The target is a DUF982 domain-containing protein from the Rhizobium/Agrobacterium group. Its binding site is a mostly helical surface with an adjoining loop, where hydrophobic and charged side chains lie close together.

The target sequence, which may be one domain of the protein: MTTSELKVAVRPLHVEIDGVGRYRQVFSVDDLAALLLGGGWPQSAKADPAFHRALATSLDAMELYIDPETAREAFVRAAHAAGMHVLPDDMAEMRKAG

The starting binder, a nanobody of 119 residues: EVQLQESGGGLVQAGGSLRLSCAASGRTSSIITMGWFRQAPGKEREFVAEIIWRYGITYYADSVKGRFTISRDNAKNTVYLQMNSLKPEDTAVYYCAAQGISGGSGAYWGQGTQVTVSS

Computed backbone of the complex, before any changes:
Amino acid sequence: MTTSELKVAVRPLHVEIDGVGRYRQVFSVDDLAALLLGGGWPQSAKADPAFHRALATSLDAMELYIDPETAREAFVRAAHAAGMHVLPDDMAEMRKAG
Amino acid sequence: EVQLQESGGGLVQAGGSLRLSCAASGRTSSIITMGWFRQAPGKEREFVAEIIWRYGITYYADSVKGRFTISRDNAKNTVYLQMNSLKPEDTAVYYCAAQGISGGSGAYWGQGTQVTVSS
């Protein structure tokens, strides 16, 4: 059994990374790290401290050094700094703006 | 609490080099990133470089890529910024910054060190 089969779960989210109104589902801290490191994350956003903290905490959570919820919170902040919405986290605010 | 102390700033001619240091003290085990920001007169503070402490992963602003190198010394809880091929546009107060695990009300900041690049 490989470590990929024992991924560290995170409280699920959908992040608007595939274009306006197009969301990708995340189930694990491994998914968080993959999105942060992947080609879909805006290059300009990689200069933001929120991005650096999100990557650091995602990696730490994969190694079981910290609670996955800490990585999730950091990821949401990084997504917001990059101009992406996160569901369900943003649902109430999106309805108010709409 | 974490305290950050910068050093190594000064006056240098264009094309020259400087090495900044930032030593962290206090509750340093909570630090997950360290890096550098700068602020020129009349401008907003801008990102320069950051290192993810445990993994050594580095990020740079486009304006400094290829000229600046961030590095760390784990034993001394110190981060360095090697600045080469300096330009007058690099003139600014350089601030060391560190982020902790909790992320609450923001990063820890040093008091800044002046870098002045004359033409």

Numbering runs sequentially along each chain and follows no antibody scheme. The nanobody's three binding loops, CDR1, CDR2 and CDR3, join part of its framework in facing the target around Pro49, His52, Arg53 and Asp60. All structures and outcomes here are computed predictions, with no measured affinities behind them. Each trial alters the current lead, the best binder design so far.

What happens with G103L, which puts a leucine into CDR3?

Prediction: The variant is predicted to bind worse, so the starting design stays. Binder Gly103 only grazes target Arg53, whereas leucine lies against Arg53, Glu73 and Arg77. However, the backbone of binder Ser102 loses its hydrogen bond to target Arg53, suggesting that the added contact comes at the cost of shifting the loop.

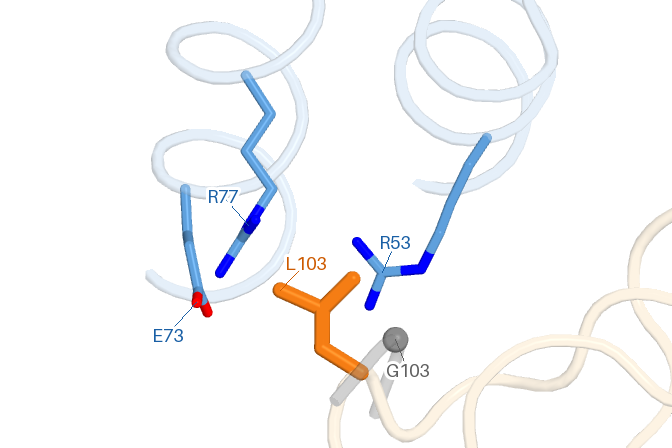
G103L is shown with target Arg53, Glu73 and Arg77, with the old side chain gray, the new one orange and target residues blue. Only one of the repeated predictions is pictured each time, with dashes for its possible hydrogen bonds; some don't hold up in repeat predictions, and the text doesn't count them.

How does the binder respond to Y59A, which trims a CDR2 tyrosine to alanine?

Prediction: It is predicted to bind far worse, and tyrosine is kept. Binder Tyr59 rests against target Phe51, His52 and Leu55, while the alanine variant cannot be placed reliably on the target. A methyl group probably covers too little of this largely hydrophobic patch.

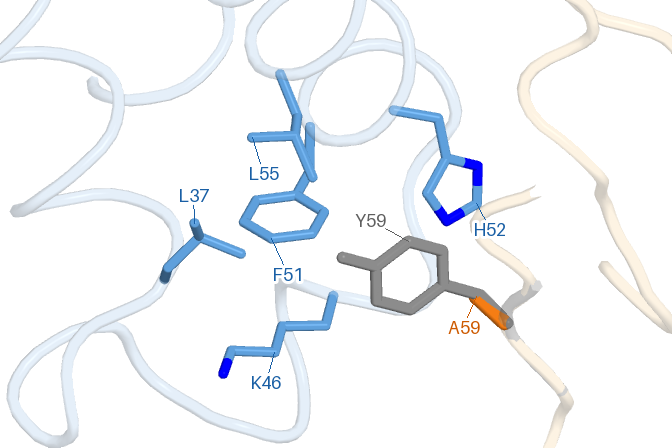
Y59A is laid onto the earlier design's pose, beside target Phe51, His52 and Leu55.

What comes of pairing T33Y in CDR1 with Y55N in CDR2?

Prediction: The pair is predicted to be very harmful and is dropped. In the current lead, Thr33 touches target His52, and Tyr55 lies on target Leu59 while hydrogen bonding to the Leu59 backbone and to Asp60. The variant has no dependable binding arrangement. Crowding at position 33 or lost reach at 55 could be responsible, but this trial cannot separate them.

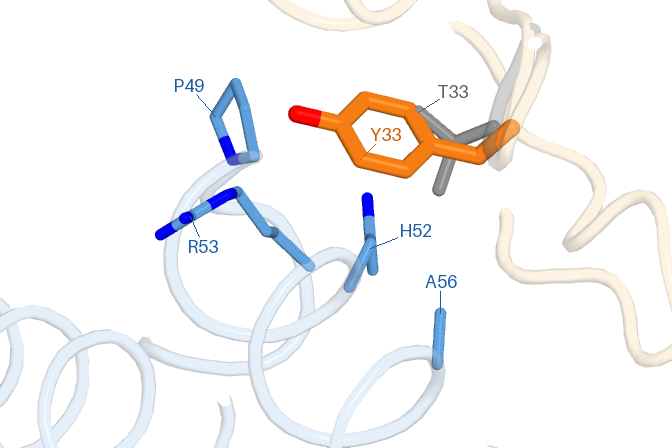
T33Y is laid onto the earlier design's pose, near target Pro49, His52, Arg53 and Ala56.

And what of Y55H, a histidine at that same CDR2 position?

Prediction: This design is predicted to bind better and becomes the current lead. Like tyrosine, binder His55 contacts target Leu59 and hydrogen bonds to Asp60, though it gives up the bonds to the target backbone. Elsewhere, binder Ile52 trades target Leu55 for His52, binder Tyr59 reaches target Lys46, and the binder's Gly100 backbone bonds to target Arg53. Binder Glu50 loses its hydrogen bond to target His52. The smaller polar ring may let the whole interface settle differently.

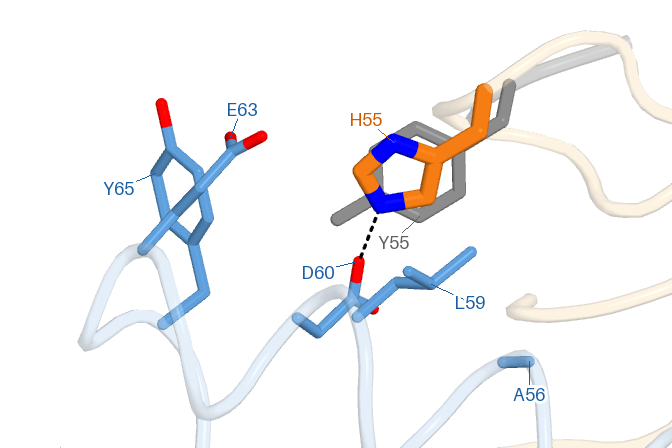
Y55H is shown with target Leu59, Asp60, Glu63 and Tyr65.

Does lengthening a CDR3 side chain through A107Q make a difference?

Prediction: The substitution is predicted to be helpful, and it joins Y55H in the current lead. Binder Ala107 has no consistent contact with the target, but glutamine reaches target Pro49, and binder Ile32 gains contact with target Arg53. The longer side chain plausibly extends the interface at its edge.

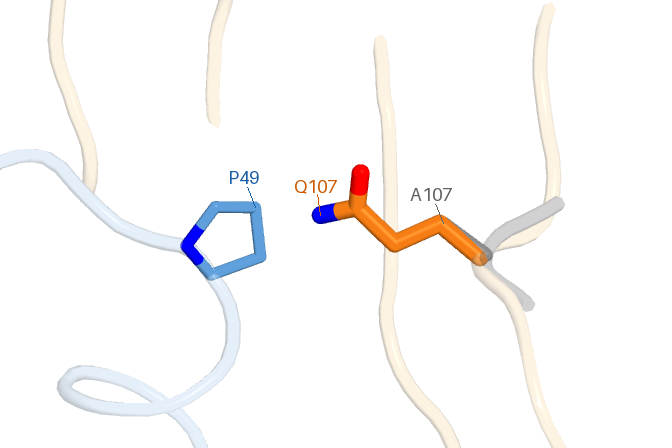
A107Q is shown beside target Pro49.

What follows from Y59M, which exchanges a CDR2 ring for a flexible hydrophobic chain?

Prediction: With methionine the design is predicted to bind worse, so Tyr59 remains. Methionine holds on to target Phe51 and His52 but loses tyrosine's contacts with Lys46 and Leu55. Binder Ile52 also parts from target His52, and binder Ile101 from target Ile66. Hydrophobicity alone seems to replace only part of what the broad ring supplies.

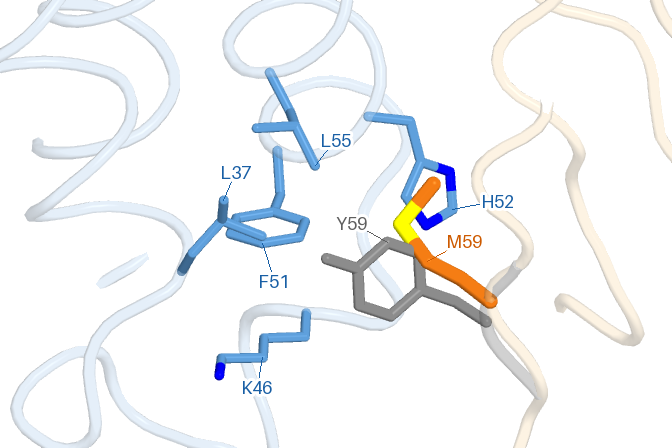
Y59M appears with target Lys46, Phe51, His52 and Leu55.

How does Q107L, a nonpolar replacement in CDR3, compare?

Prediction: It is predicted to be harmless but no improvement, and Gln107 stays. Both side chains lie against target Pro49. This suggests that reach matters more here than glutamine's amide group.

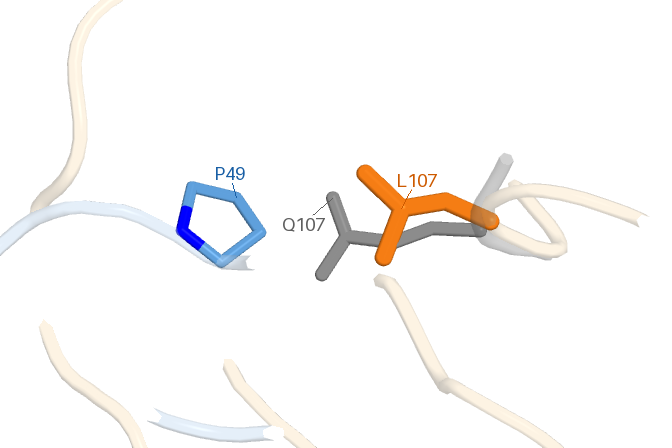
Q107L appears next to target Pro49.

What if tyrosines enter both CDR2 and CDR3, through R54Y and I101Y?

Prediction: The double variant is predicted to bind far worse and is set aside. In the current lead, Arg54 forms a salt bridge with target Asp60 and leans on Tyr65. Binder Ile101 touches target Ile66 and bonds through its backbone to Arg53. The variant's placement is too uncertain to read new contacts, and neither substitution can be singled out from this trial.

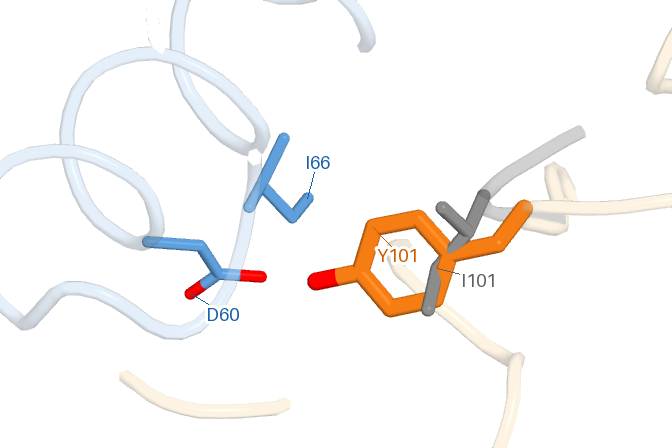
I101Y is laid onto the earlier design's pose, near target Asp60 and Ile66.

What does R54F do on its own in CDR2?

Prediction: Phenylalanine is predicted to be very harmful, so arginine stays. No reliable complex emerges to replace the one in which binder Arg54 meets target Asp60 and Tyr65. A rigid, uncharged ring probably suits this acidic neighborhood less well than a long, positively charged side chain.

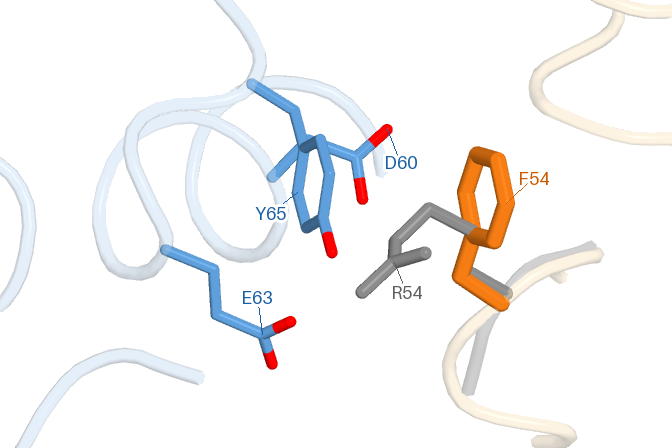
R54F is laid onto the earlier design's pose, beside target Asp60, Glu63 and Tyr65.

What happens when G100A and G103P replace two CDR3 glycines?

Prediction: Together they are predicted to be helpful, and both enter the current lead. Binder Ala100 keeps glycine's backbone hydrogen bond to target Arg53. Binder Pro103 makes no lasting contact, where glycine brushed that arginine. Binder Gln99 gains a hydrogen bond to target Arg53, while binder Ile101 loses its own and binder Gln107 leaves target Pro49.

These exchanges do not clearly explain the gain. Alanine and proline restrict the backbone more than glycine does, so they may steady the loop in a suitable shape, though neither can take the credit alone.

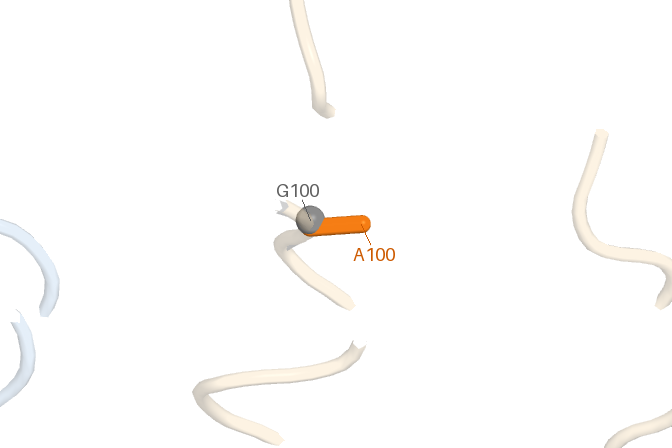
G100A is shown with no target residue close enough to be drawn.

How does a further CDR3 proline, G106P, fare?

Prediction: Binding is predicted to be about the same, and Gly106 is retained. Glycine only skims target Arg53, whereas the backbones of binder Pro106 and Ser105 both hydrogen bond to it in the variant. Added hydrogen bonds need not bring a net gain, perhaps because they replace bonds to water.

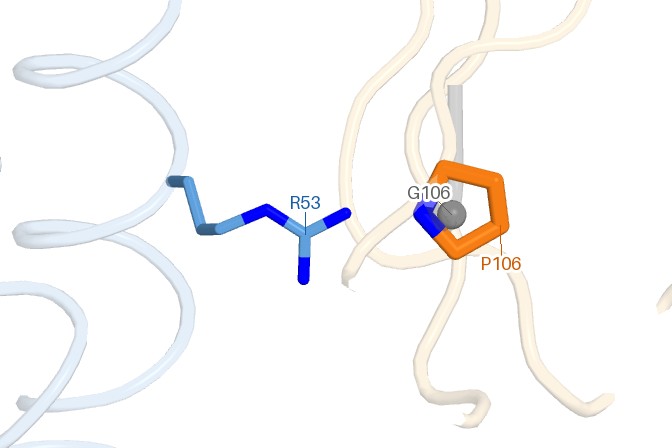
G106P is shown with target Arg53.

What is the effect of Y59N, which brings a small amide into CDR2?

Prediction: The asparagine variant is predicted to bind far worse and is discarded. Binder Tyr59 spans target Lys46, Phe51, His52 and Leu55, and with asparagine no trustworthy binding arrangement appears. Taken with alanine and methionine, this points to a need for a large, preferably aromatic surface.

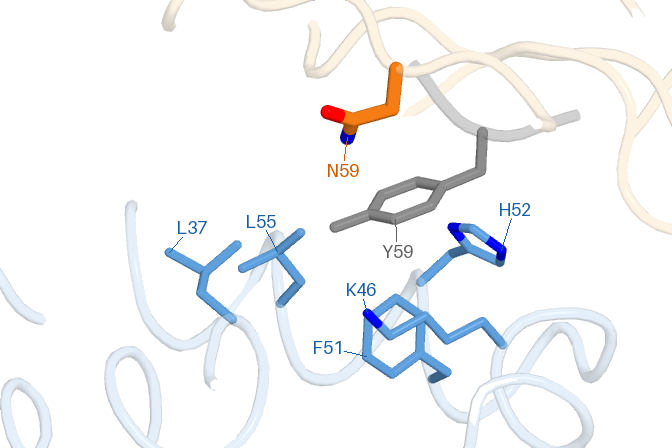
Y59N appears with target Leu37, Lys46, Phe51, His52 and Leu55.

Where does combining H55G in CDR2 with Q99D in CDR3 take the design?

Prediction: This combination is predicted to be very harmful, leaving the current lead unchanged. There, His55 touches target Leu59 and Asp60 and now hydrogen bonds to Glu63. Binder Gln99 lies against target Pro49 and Arg53, bonding to the proline's backbone and to the arginine. The variant cannot be positioned with confidence. Glycine removes a ring, and aspartate lacks glutamine's reach and hydrogen bond donor, so either could contribute.

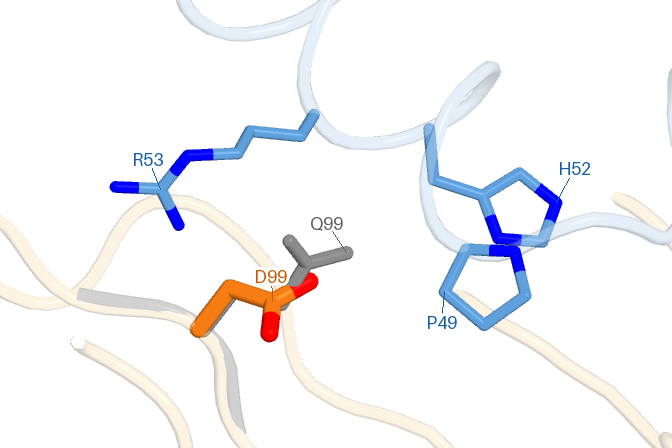
Q99D is laid onto the earlier design's pose, near target Pro49, His52 and Arg53.

Does moving a side-chain branch in CDR1, with I32L, matter?

Prediction: The swap is predicted to be neutral, so Ile32 stays. Isoleucine contacts target Arg53 and Ala56, while leucine contacts Arg53 and Thr57. This stretch of helix appears to accept either hydrophobic shape.

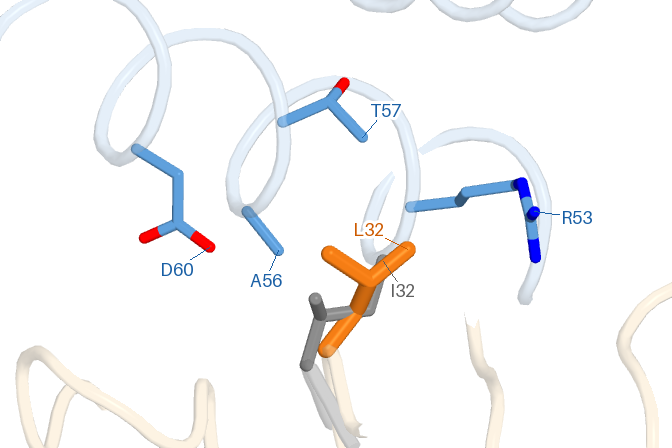
I32L is shown with target Arg53, Ala56, Thr57 and Asp60.

What results from making H55D and I57S together in CDR2?

Prediction: The design is predicted to bind far worse, and neither substitution is kept. Binder His55 engages target Leu59, Asp60 and Glu63, and binder Ile57 lightly brushes target Leu55 and Leu59. The variant yields no credible complex. Aspartate may be repelled by the two acidic target residues, although a cost from serine cannot be excluded.

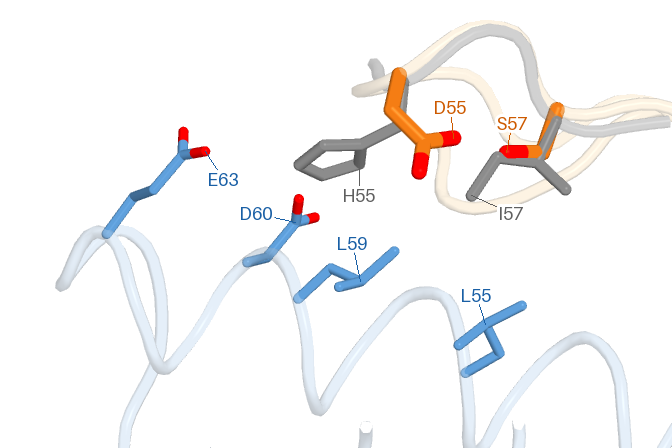
H55D and I57S are laid onto the earlier design's pose, beside target Leu55, Leu59, Asp60 and Glu63.

What if R54G removes a CDR2 side chain altogether?

Prediction: The removal is predicted to be very harmful, and Arg54 remains. In the current lead it rests on target Tyr65, without its earlier salt bridge, and with glycine the binder's position becomes uncertain. That contact alone hardly explains so large an effect. Loss of positive charge near target Asp60 and Glu63 would fit glycine and both aromatic replacements.

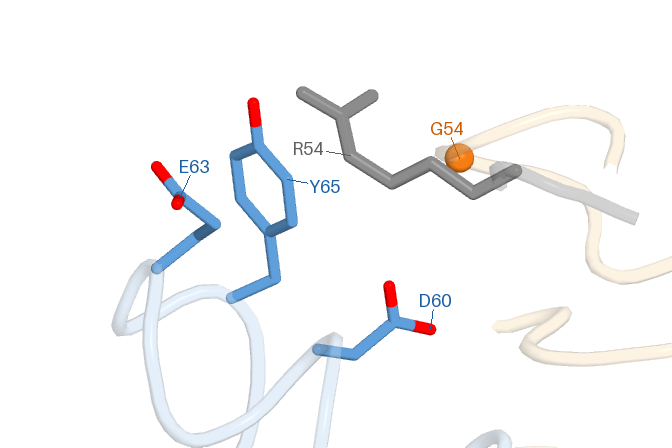
R54G is laid onto the earlier design's pose, near target Asp60, Glu63 and Tyr65.

How does S105D, a negative charge in CDR3, play out?

Prediction: Predicted binding is essentially unchanged, and Ser105 is kept. Serine and aspartate both make only glancing contact with target Arg53. An opposite charge nearby apparently adds little when it does not engage the arginine closely.

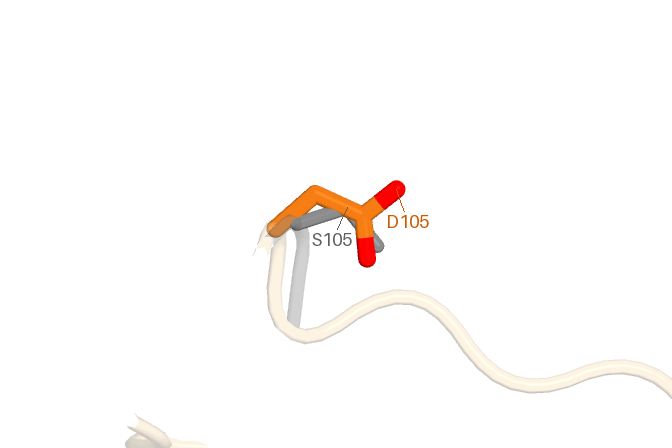
S105D is shown with no target residue near enough to be drawn.

The best design overall carries Y55H, G100A, G103P and A107Q. It is predicted to bind far better than the starting nanobody, and its interface is modelled with confidence.

Its sequence: EVQLQESGGGLVQAGGSLRLSCAASGRTSSIITMGWFRQAPGKEREFVAEIIWRHGITYYADSVKGRFTISRDNAKNTVYLQMNSLKPEDTAVYYCAAQAISPGSGQYWGQGTQVTVSS

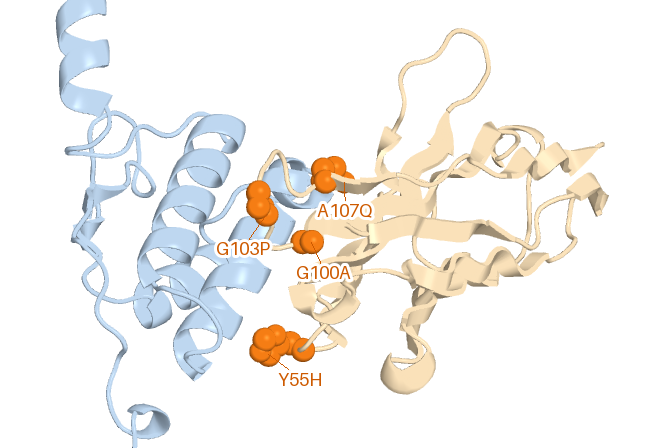
The whole final complex is shown with the target pale blue, the binder pale orange and the side chains that differ from the start as orange spheres.

For this target, the predictions favor a CDR2 with a broad aromatic residue at position 59 to cover target Lys46, Phe51, His52 and Leu55. They favor arginine at 54, beside target Tyr65, and histidine over tyrosine at 55, against target Leu59, Asp60 and Glu63. Binder Thr33, Phe47, Glu50 and Ile52 surround target His52, and binder Phe37 meets target Pro49, though none of these is tested alone.

In CDR3, the favored design holds target Arg53 through Gln99 and the backbone of Ala100, with the Ala100 and Pro103 pair probably limiting flexibility. Glutamine and leucine serve about equally at binder position 107, as do isoleucine and leucine at 32 in CDR1.

The predictions argue against small or flexible side chains at binder position 59, phenylalanine or glycine at 54, and leucine at 103. Aspartate at 55 or 99, glycine or asparagine at 55, serine at 57 and tyrosine at 33 or 101 also call for caution, although the evidence against them comes only from paired substitutions.